# Reading a minibinder's interface with dynein light chain

A phenylalanine stands out on this target, dynein light chain from Bursaphelenchus: two strands and a loop of an 83-residue starting minibinder all meet at that one residue.

Target sequence: MSAVAKKNSPKISLKFLDIDSEKAEFAQKVVAQFLDSLADSKFNTPALAKALKQAFDQRYGPAWHCAVGSSFGSSVAHEENHFIFFHVDNFAVLLFKSGNNA

Starting binder: QKLRHTTVQQFDPNAKNPTVTLVADSKKEMKRMFRGMTFPKKKKKATASRDDDGDVELTLTFGDDDDDYDLDIDFNFDDDDDN

Backbone model:
Amino acid sequence: MSAVAKKNSPKISLKFLDIDSEKAEFAQKVVAQFLDSLADSKFNTPALAKALKQAFDQRYGPAWHCAVGSSFGSSVAHEENHFIFFHVDNFAVLLFKSGNNA
Amino acid sequence: QKLRHTTVQQFDPNAKNPTVTLVADSKKEMKRMFRGMTFPKKKKKATASRDDDGDVELTLTFGDDDDDYDLDIDFNFDDDDDN
């Protein structure tokens, strides 16, 4: 049997990327670290959404927006190269930067 | 600077009481984000607040599919973010 059992390794599926690979990798890292910190705690969409928004604002500057849930659609205007939509198991994550040009 | 308009969706028909959380910089940006979103056709509860970092959070919880849904969501959870 494998000596390495990663029971909390999420399945991440990239669905739509208009973002550079470095930011896409960081988003997945933030999710993975968030889920590892839960141990066997229940998954909490508010906590994940805040973690992603705060991590991206901290690293890349403000104006990131995030949605996390199992059932939603979104049609938004966003800055080019600043939009990612991916799944974490059965949850969808939307993360993007709006231009604030209204 | 250049803007794109992108449409994505995920609807899980097996979720009993799905929840969606939105986090944005401001009430203005939350309203703009919410206007472009589509949700399950179910009765919903909404809780909106501002966190200690000044971000706006909106959590929507959708009930069982046996009830009529309520489309009215009040974004006026406080009055100080209309700039």

Every structure and every effect on binding here is computed, not measured. Each variant makes replacements in the incumbent, the best binder so far.

## 1. Position 10

Q: Binder Q10 pairs backbones with target F72 and touches H87 and A92. What affinity change is expected from Q to K at position 10?

A: None to speak of. Lysine adds hydrogen bonds to the target backbone at S70 and N90, to no evident benefit. The starting design stays.

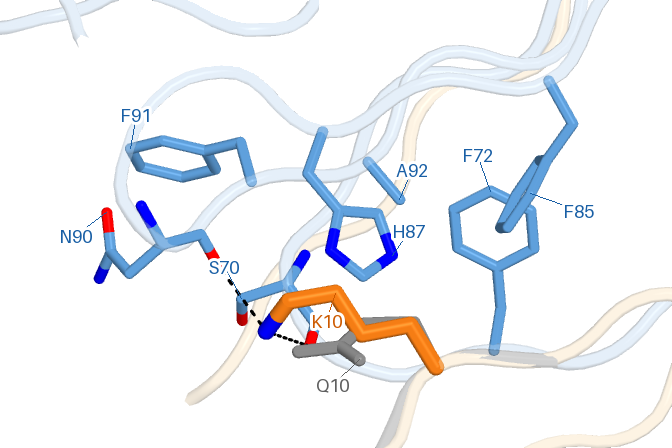
Q to K at position 10, old side chain gray and new orange, with target S70, F72, H87 and N90 in blue. Here and below, any dashes link polar atoms that lie close in one sampled model; the text goes by what most predictions agree on, which may be fewer bonds.

## 2. Position 5

Q: Binder H5 hydrogen-bonds to target S75 and touches V76. True or false: H to S at position 5 weakens predicted binding.

A: False; it is roughly equal, and the incumbent stays. Serine hardly reaches the target, suggesting that histidine's contacts are dispensable.

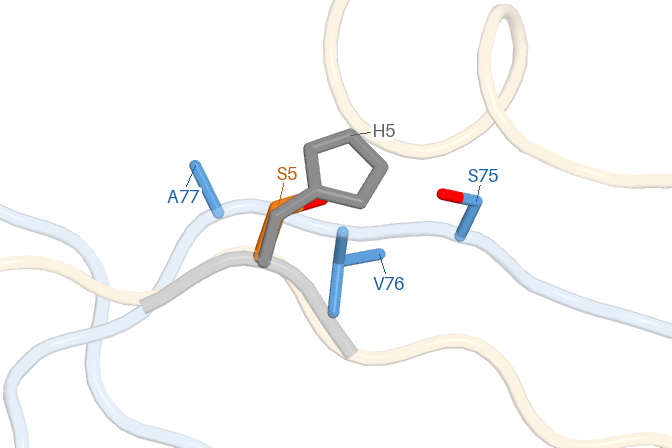
H to S at position 5, with target S75, V76 and A77.

## 3. Position 33

Q: From the binder's helix, M33 rests on target H65, C66, A67 and F96. What does M to L at position 33 do to affinity?

A: It leaves predicted affinity about level and is not kept. Leucine touches only target F96, which may be hydrophobic contact enough.

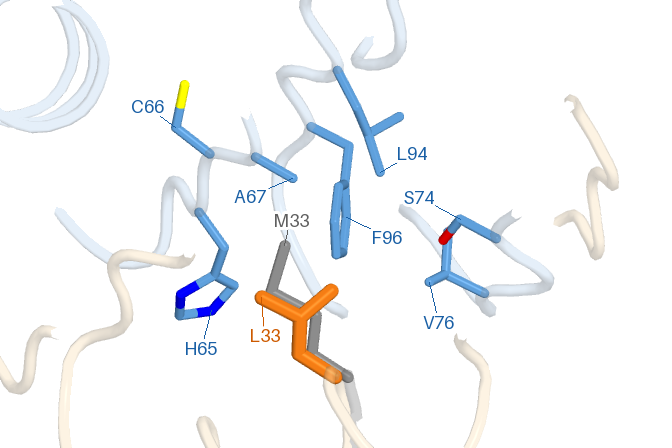
M to L at position 33, with target H65, C66, A67 and F96.

## 4. Position 22

Q: L22, on the binder's second strand, lies against target A67. Is L to K at position 22 a gain, loss or wash?

A: A large predicted loss, so it is dropped. No reliable bound structure emerges. Burying a charge against a nonpolar surface is the likely cost.

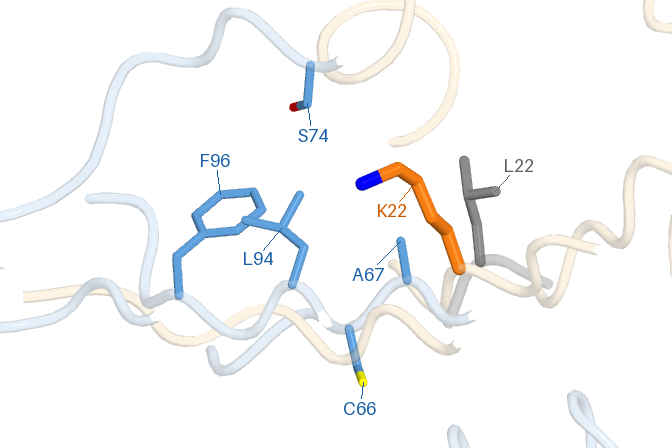
L to K at position 22, laid onto the earlier design's pose, with target A67, L94 and F96.

## 5. Positions 7, 12 and 39

Q: Binder T7 hydrogen-bonds to target S75, binder D12 to the target's S70 and S71, and binder F39 touches target F72. Are T to K at position 7, D to E at position 12 and F to I at position 39 worth making?

A: Probably not; binding is predicted to fall. The hydrogen bonds to target S75 and S70 disappear at these positions, and isoleucine finds no steady contact. Any of these losses could matter.

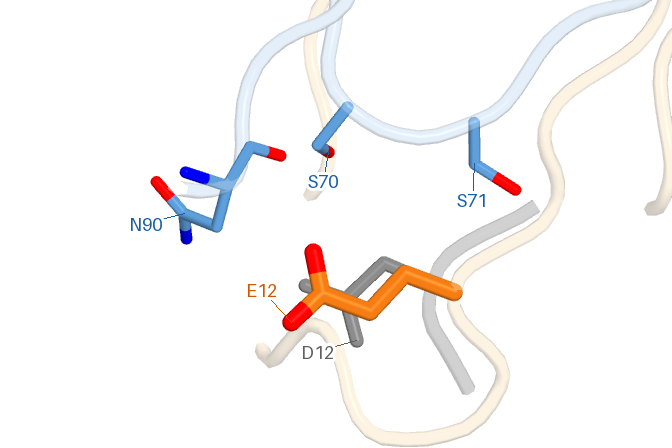
D to E at position 12, with target S70, S71 and N90.

## 6. Position 2

Q: Binder loop residue K2 pairs backbones with target E80. What happens with K to N at position 2?

A: Predicted binding stays level, and the incumbent remains. Asparagine adds a hydrogen bond to target E80, but the preserved backbone pairing may matter more.

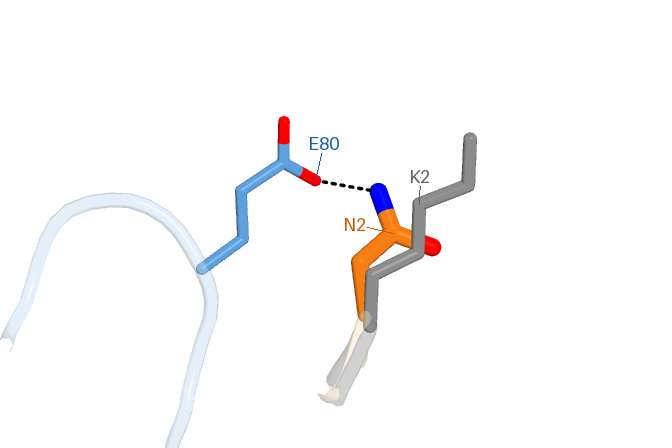
K to N at position 2, with target E80.

## 7. Position 33

Q: Binder M33 covers target H65, C66, A67 and F96. What affinity change is expected from M to F at position 33?

A: Essentially none, so methionine stays. The ring reaches target V76 and L94 as well. With leucine also tolerated, nonpolar character seems to suffice here, whatever the reach.

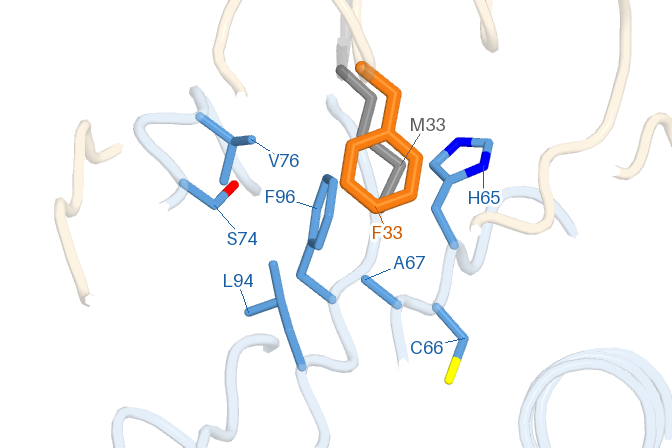
M to F at position 33, with target H65, V76, L94 and F96.

## 8. Positions 8, 20 and 22

Q: Binder V8 sits among target F16, F83 and F85, while binder V20 and L22 touch target F72 and A67, respectively. True or false: V to Q at position 8, V to Y at position 20 and L to D at position 22 together weaken predicted binding.

A: True, and greatly; the variant has no dependable pose and is discarded. Polar groups probably suit these greasy surfaces poorly. Charge at position 22 is again a suspect, though not isolated here.

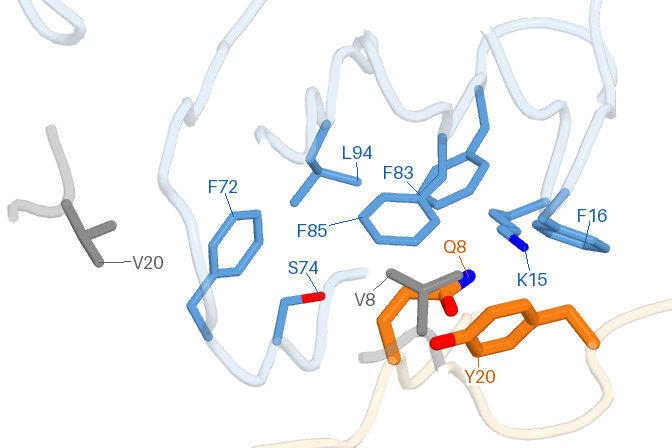
V to Q at position 8 and V to Y at position 20, with target F16, F72, F83 and F85.

## 9. Positions 10, 19 and 24

Q: Binder Q10 touches target H87 and A92, binder T19 grazes target T45 and S70, and binder A24 meets target H65. What do Q to E at position 10, T to H at position 19 and A to Y at position 24 do to affinity?

A: They lower predicted affinity sharply and are dropped. Histidine gains hydrogen bonds to target T45 and S70, while binder D12 loses its hold on that serine. Tyrosine may crowd target H65, or glutamate's charge may be poorly accommodated; the contacts do not settle it.

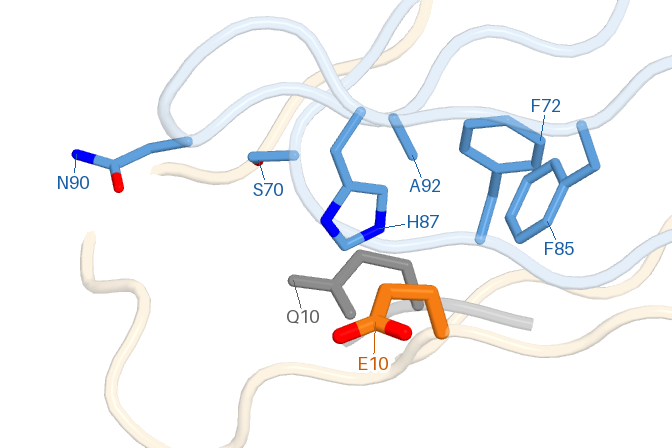
Q to E at position 10, with target F72, F85 and H87.

## 10. Positions 10, 18 and 25

Q: Binder Q10 touches target H87, and binder P18 touches target S71. Binder D25 forms a salt bridge with target K53, near target D57. Gain, loss or wash for Q to S at position 10, P to F at position 18 and D to Q at position 25?

A: A predicted gain, making this the incumbent. Serine hydrogen-bonds to target H87, phenylalanine rests on S71, and glutamine hydrogen-bonds to K53. Removing a negative charge beside target D57 may relieve repulsion, but no single replacement can be credited.

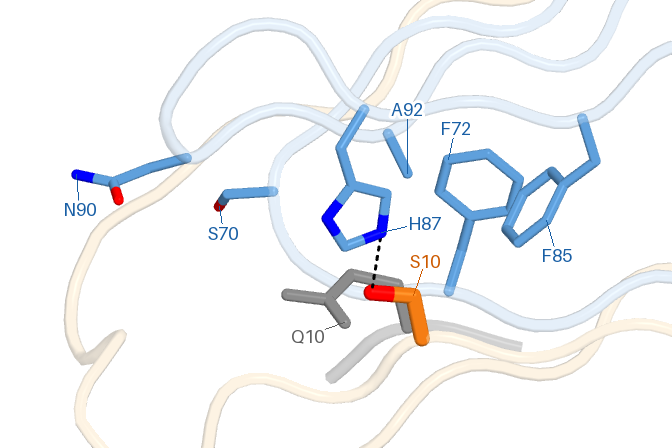
Q to S at position 10, with target F72, F85 and H87.

## 11. Position 51

Q: D51, on the binder's third strand, forms a salt bridge with target K50. Is D to N at position 51 worthwhile?

A: Not for binding; no change is expected. Binder positions 51 and 53 both lose bridges to target K50, suggesting those charge pairs contribute little.

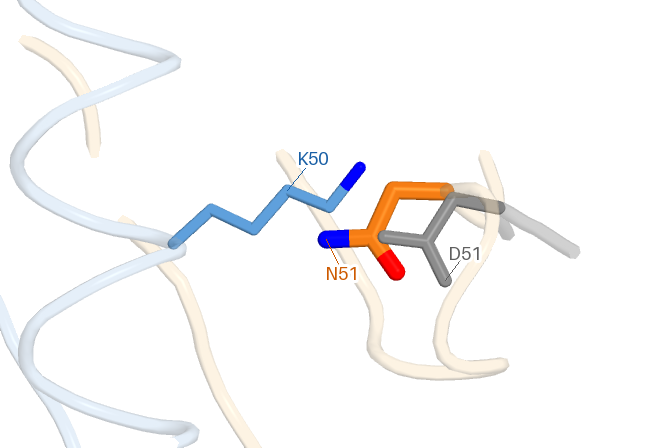
D to N at position 51, with target K50.

## 12. Position 11

Q: F11, on the binder's first strand, leans on target F72. What happens with F to Y at position 11?

A: Predicted binding deteriorates severely, so phenylalanine stays. There is no trustworthy pose to inspect, but the added hydroxyl may lack room or a hydrogen-bond partner.

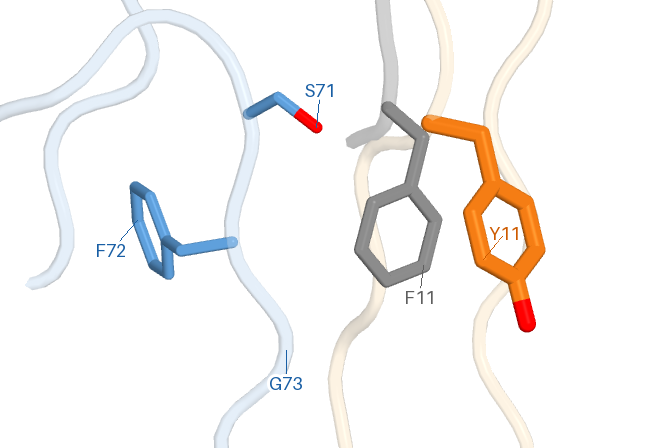
F to Y at position 11, with target S71, F72 and G73.

## 13. Positions 39, 55 and 57

Q: Binder F39 touches target F72, binder D55 forms a salt bridge with target K53, and binder E57 grazes target P46. What affinity change is expected from F to Y at position 39, D to Y at position 55 and E to K at position 57?

A: Hardly any, and none is kept. Binder Y39 still meets target F72, and binder K57 has no steady contact. Binder Y55 lies along target K50, K53 and Q54, perhaps offsetting the lost bridge.

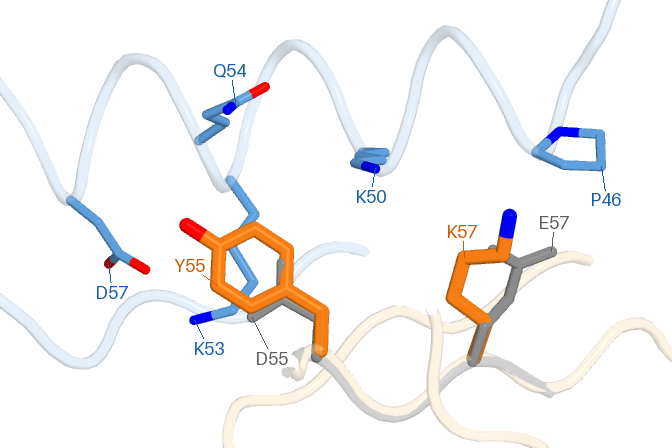
D to Y at position 55 and E to K at position 57, with target P46, K50, K53 and Q54.

## 14. Position 24

Q: A24, on the binder's second strand, abuts target H65. True or false: A to K at position 24 weakens predicted binding.

A: True, by a wide margin, so alanine stays. Lysine hydrogen-bonds to target H65, but binder Q25 loses its bonds to target K53 and H65, and binder E29 leaves that histidine. Crowding would fit both this and the earlier variant containing Y24.

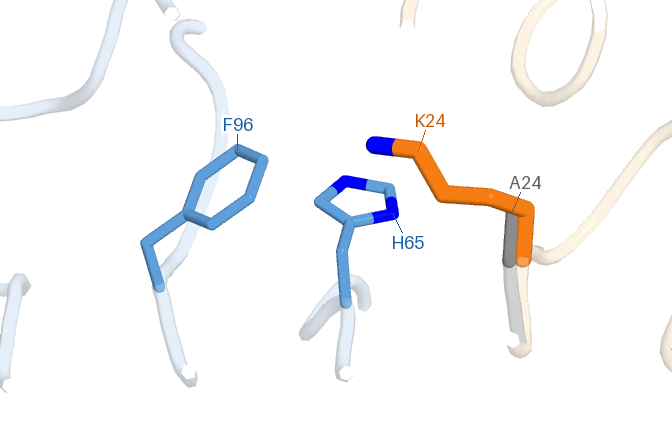
A to K at position 24, with target H65 and F96.

## 15. Position 29

Q: Binder helix residue E29 touches target H65 and hydrogen-bonds to S98. What does E to M at position 29 do to affinity?

A: It raises predicted affinity, and the variant becomes the incumbent. Methionine stays against target H65 and gives up the S98 bond. An uncharged, flexible side chain probably sits more comfortably beside the ring.

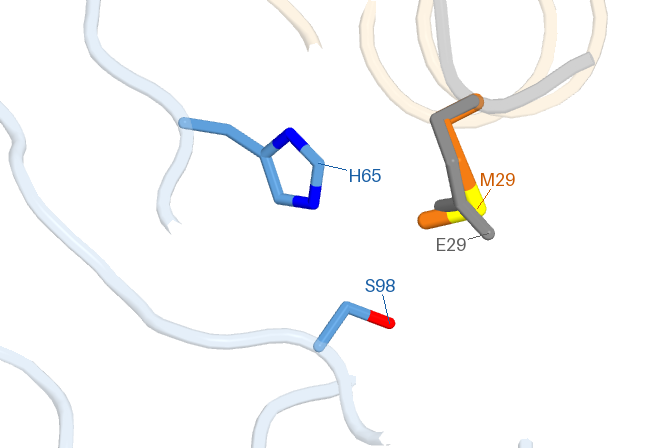
E to M at position 29, with target H65 and S98.

## 16. Position 25

Q: Binder loop residue Q25 hydrogen-bonds to target K53 and H65 and touches A63. Is Q to S at position 25 a gain, loss or wash?

A: A predicted wash, so glutamine remains. Serine preserves both hydrogen bonds, suggesting that a short neutral polar residue serves equally well.

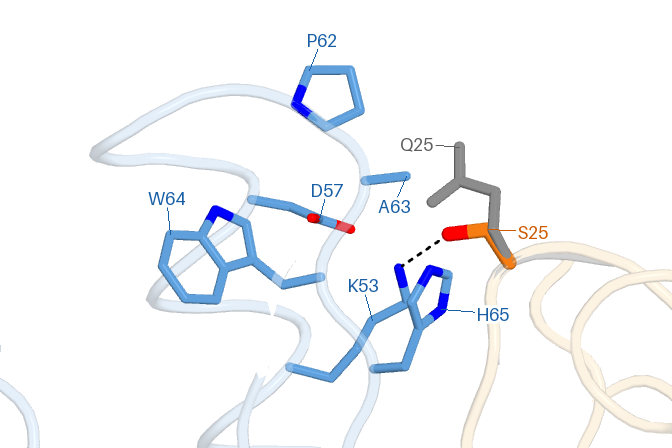
Q to S at position 25, with target K53, D57, A63 and H65.

## 17. Positions 5, 9 and 38

Q: Binder H5 hydrogen-bonds to target S75, binder Q9 skims target F72, G73 and F85, and binder T38 pairs backbones with target G73. Are H to E at position 5, Q to V at position 9 and T to S at position 38 worth adopting?

A: Not for binding, which is expected to hold steady. Both hydrogen bonds survive and valine stays marginal, which probably explains the tolerance.

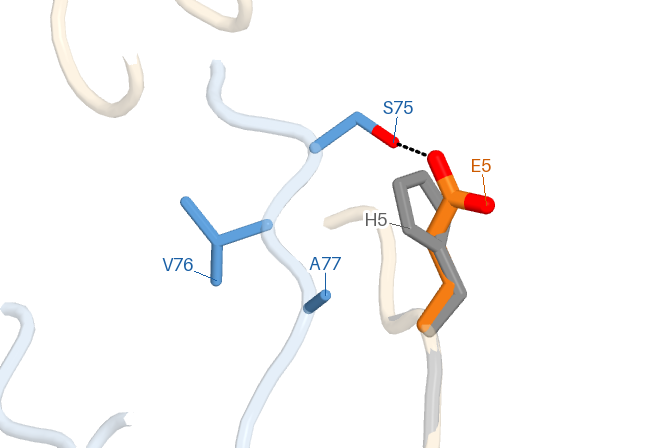
H to E at position 5, with target S75, V76 and A77.

## 18. Position 57

Q: E57, on the binder's fourth strand, only brushes target P46. What happens with E to N at position 57?

A: Predicted binding stays level, and the incumbent stands. Asparagine makes no lasting contact, as might be expected at the interface's edge, though binder D55 gains a salt bridge to target K50.

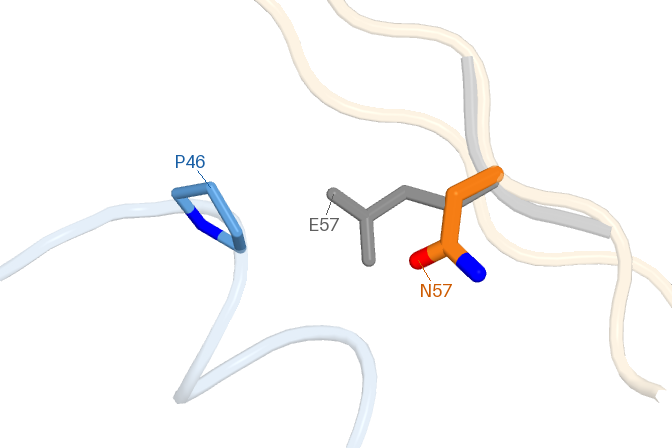
E to N at position 57, with target P46.

## 19. Positions 23, 25 and 40

Q: Binder V23 touches target A49 and K53, binder Q25 hydrogen-bonds to that lysine, and binder P40 rests on target S71. What affinity change is expected from V to Y at position 23, Q to K at position 25 and P to G at position 40?

A: A decrease, so they are dropped. Binder positions 23 and 25 both lose target K53, and glycine loses S71. Bulk, charge repulsion or a looser loop could each contribute.

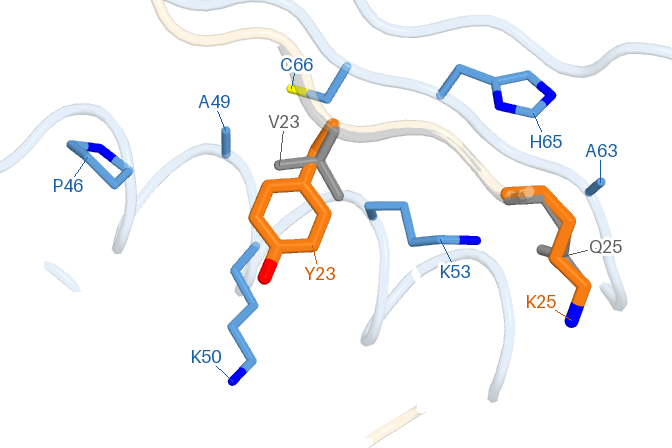
V to Y at position 23 and Q to K at position 25, with target A49, K50, K53 and H65.

## What this target wants

The best design is variant 15. It carries Q to S at position 10, P to F at position 18, D to Q at position 25 and E to M at position 29.

Final binder: QKLRHTTVQSFDPNAKNFTVTLVAQSKKMMKRMFRGMTFPKKKKKATASRDDDGDVELTLTFGDDDDDYDLDIDFNFDDDDDN

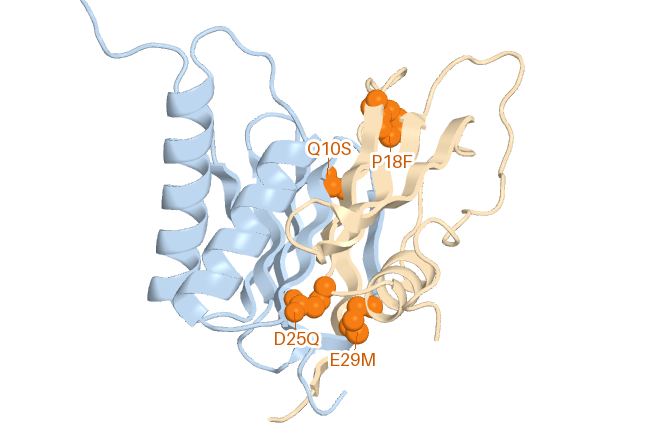
The final complex, target pale blue and binder pale orange, with side chains that differ from the start as orange spheres.

The predictions favor a binder whose first two strands pair backbones with the target, one along F72 to E80 and the other along C66 to V68. Nonpolar side chains fill out this frame: binder V8 among the target's phenylalanines, binder F11 and V20 on target F72, and binder L22 on target A67. The evidence is most direct for positions 11 and 22.

Around target H65, they favor a small residue at binder position 24 and methionine over glutamate at 29, while position 33 accepts methionine, leucine or phenylalanine. Neutral polar residues appear to suit position 25, although Q25, S10 and F18 improve the binder only as a tested group. Binder positions 2, 5, 51 and 57 tolerate the replacements tried.

The predictions argue against charge at binder position 22, tyrosine at 11 and long or bulky side chains at 24. Extra contacts alone do not reliably improve predicted binding.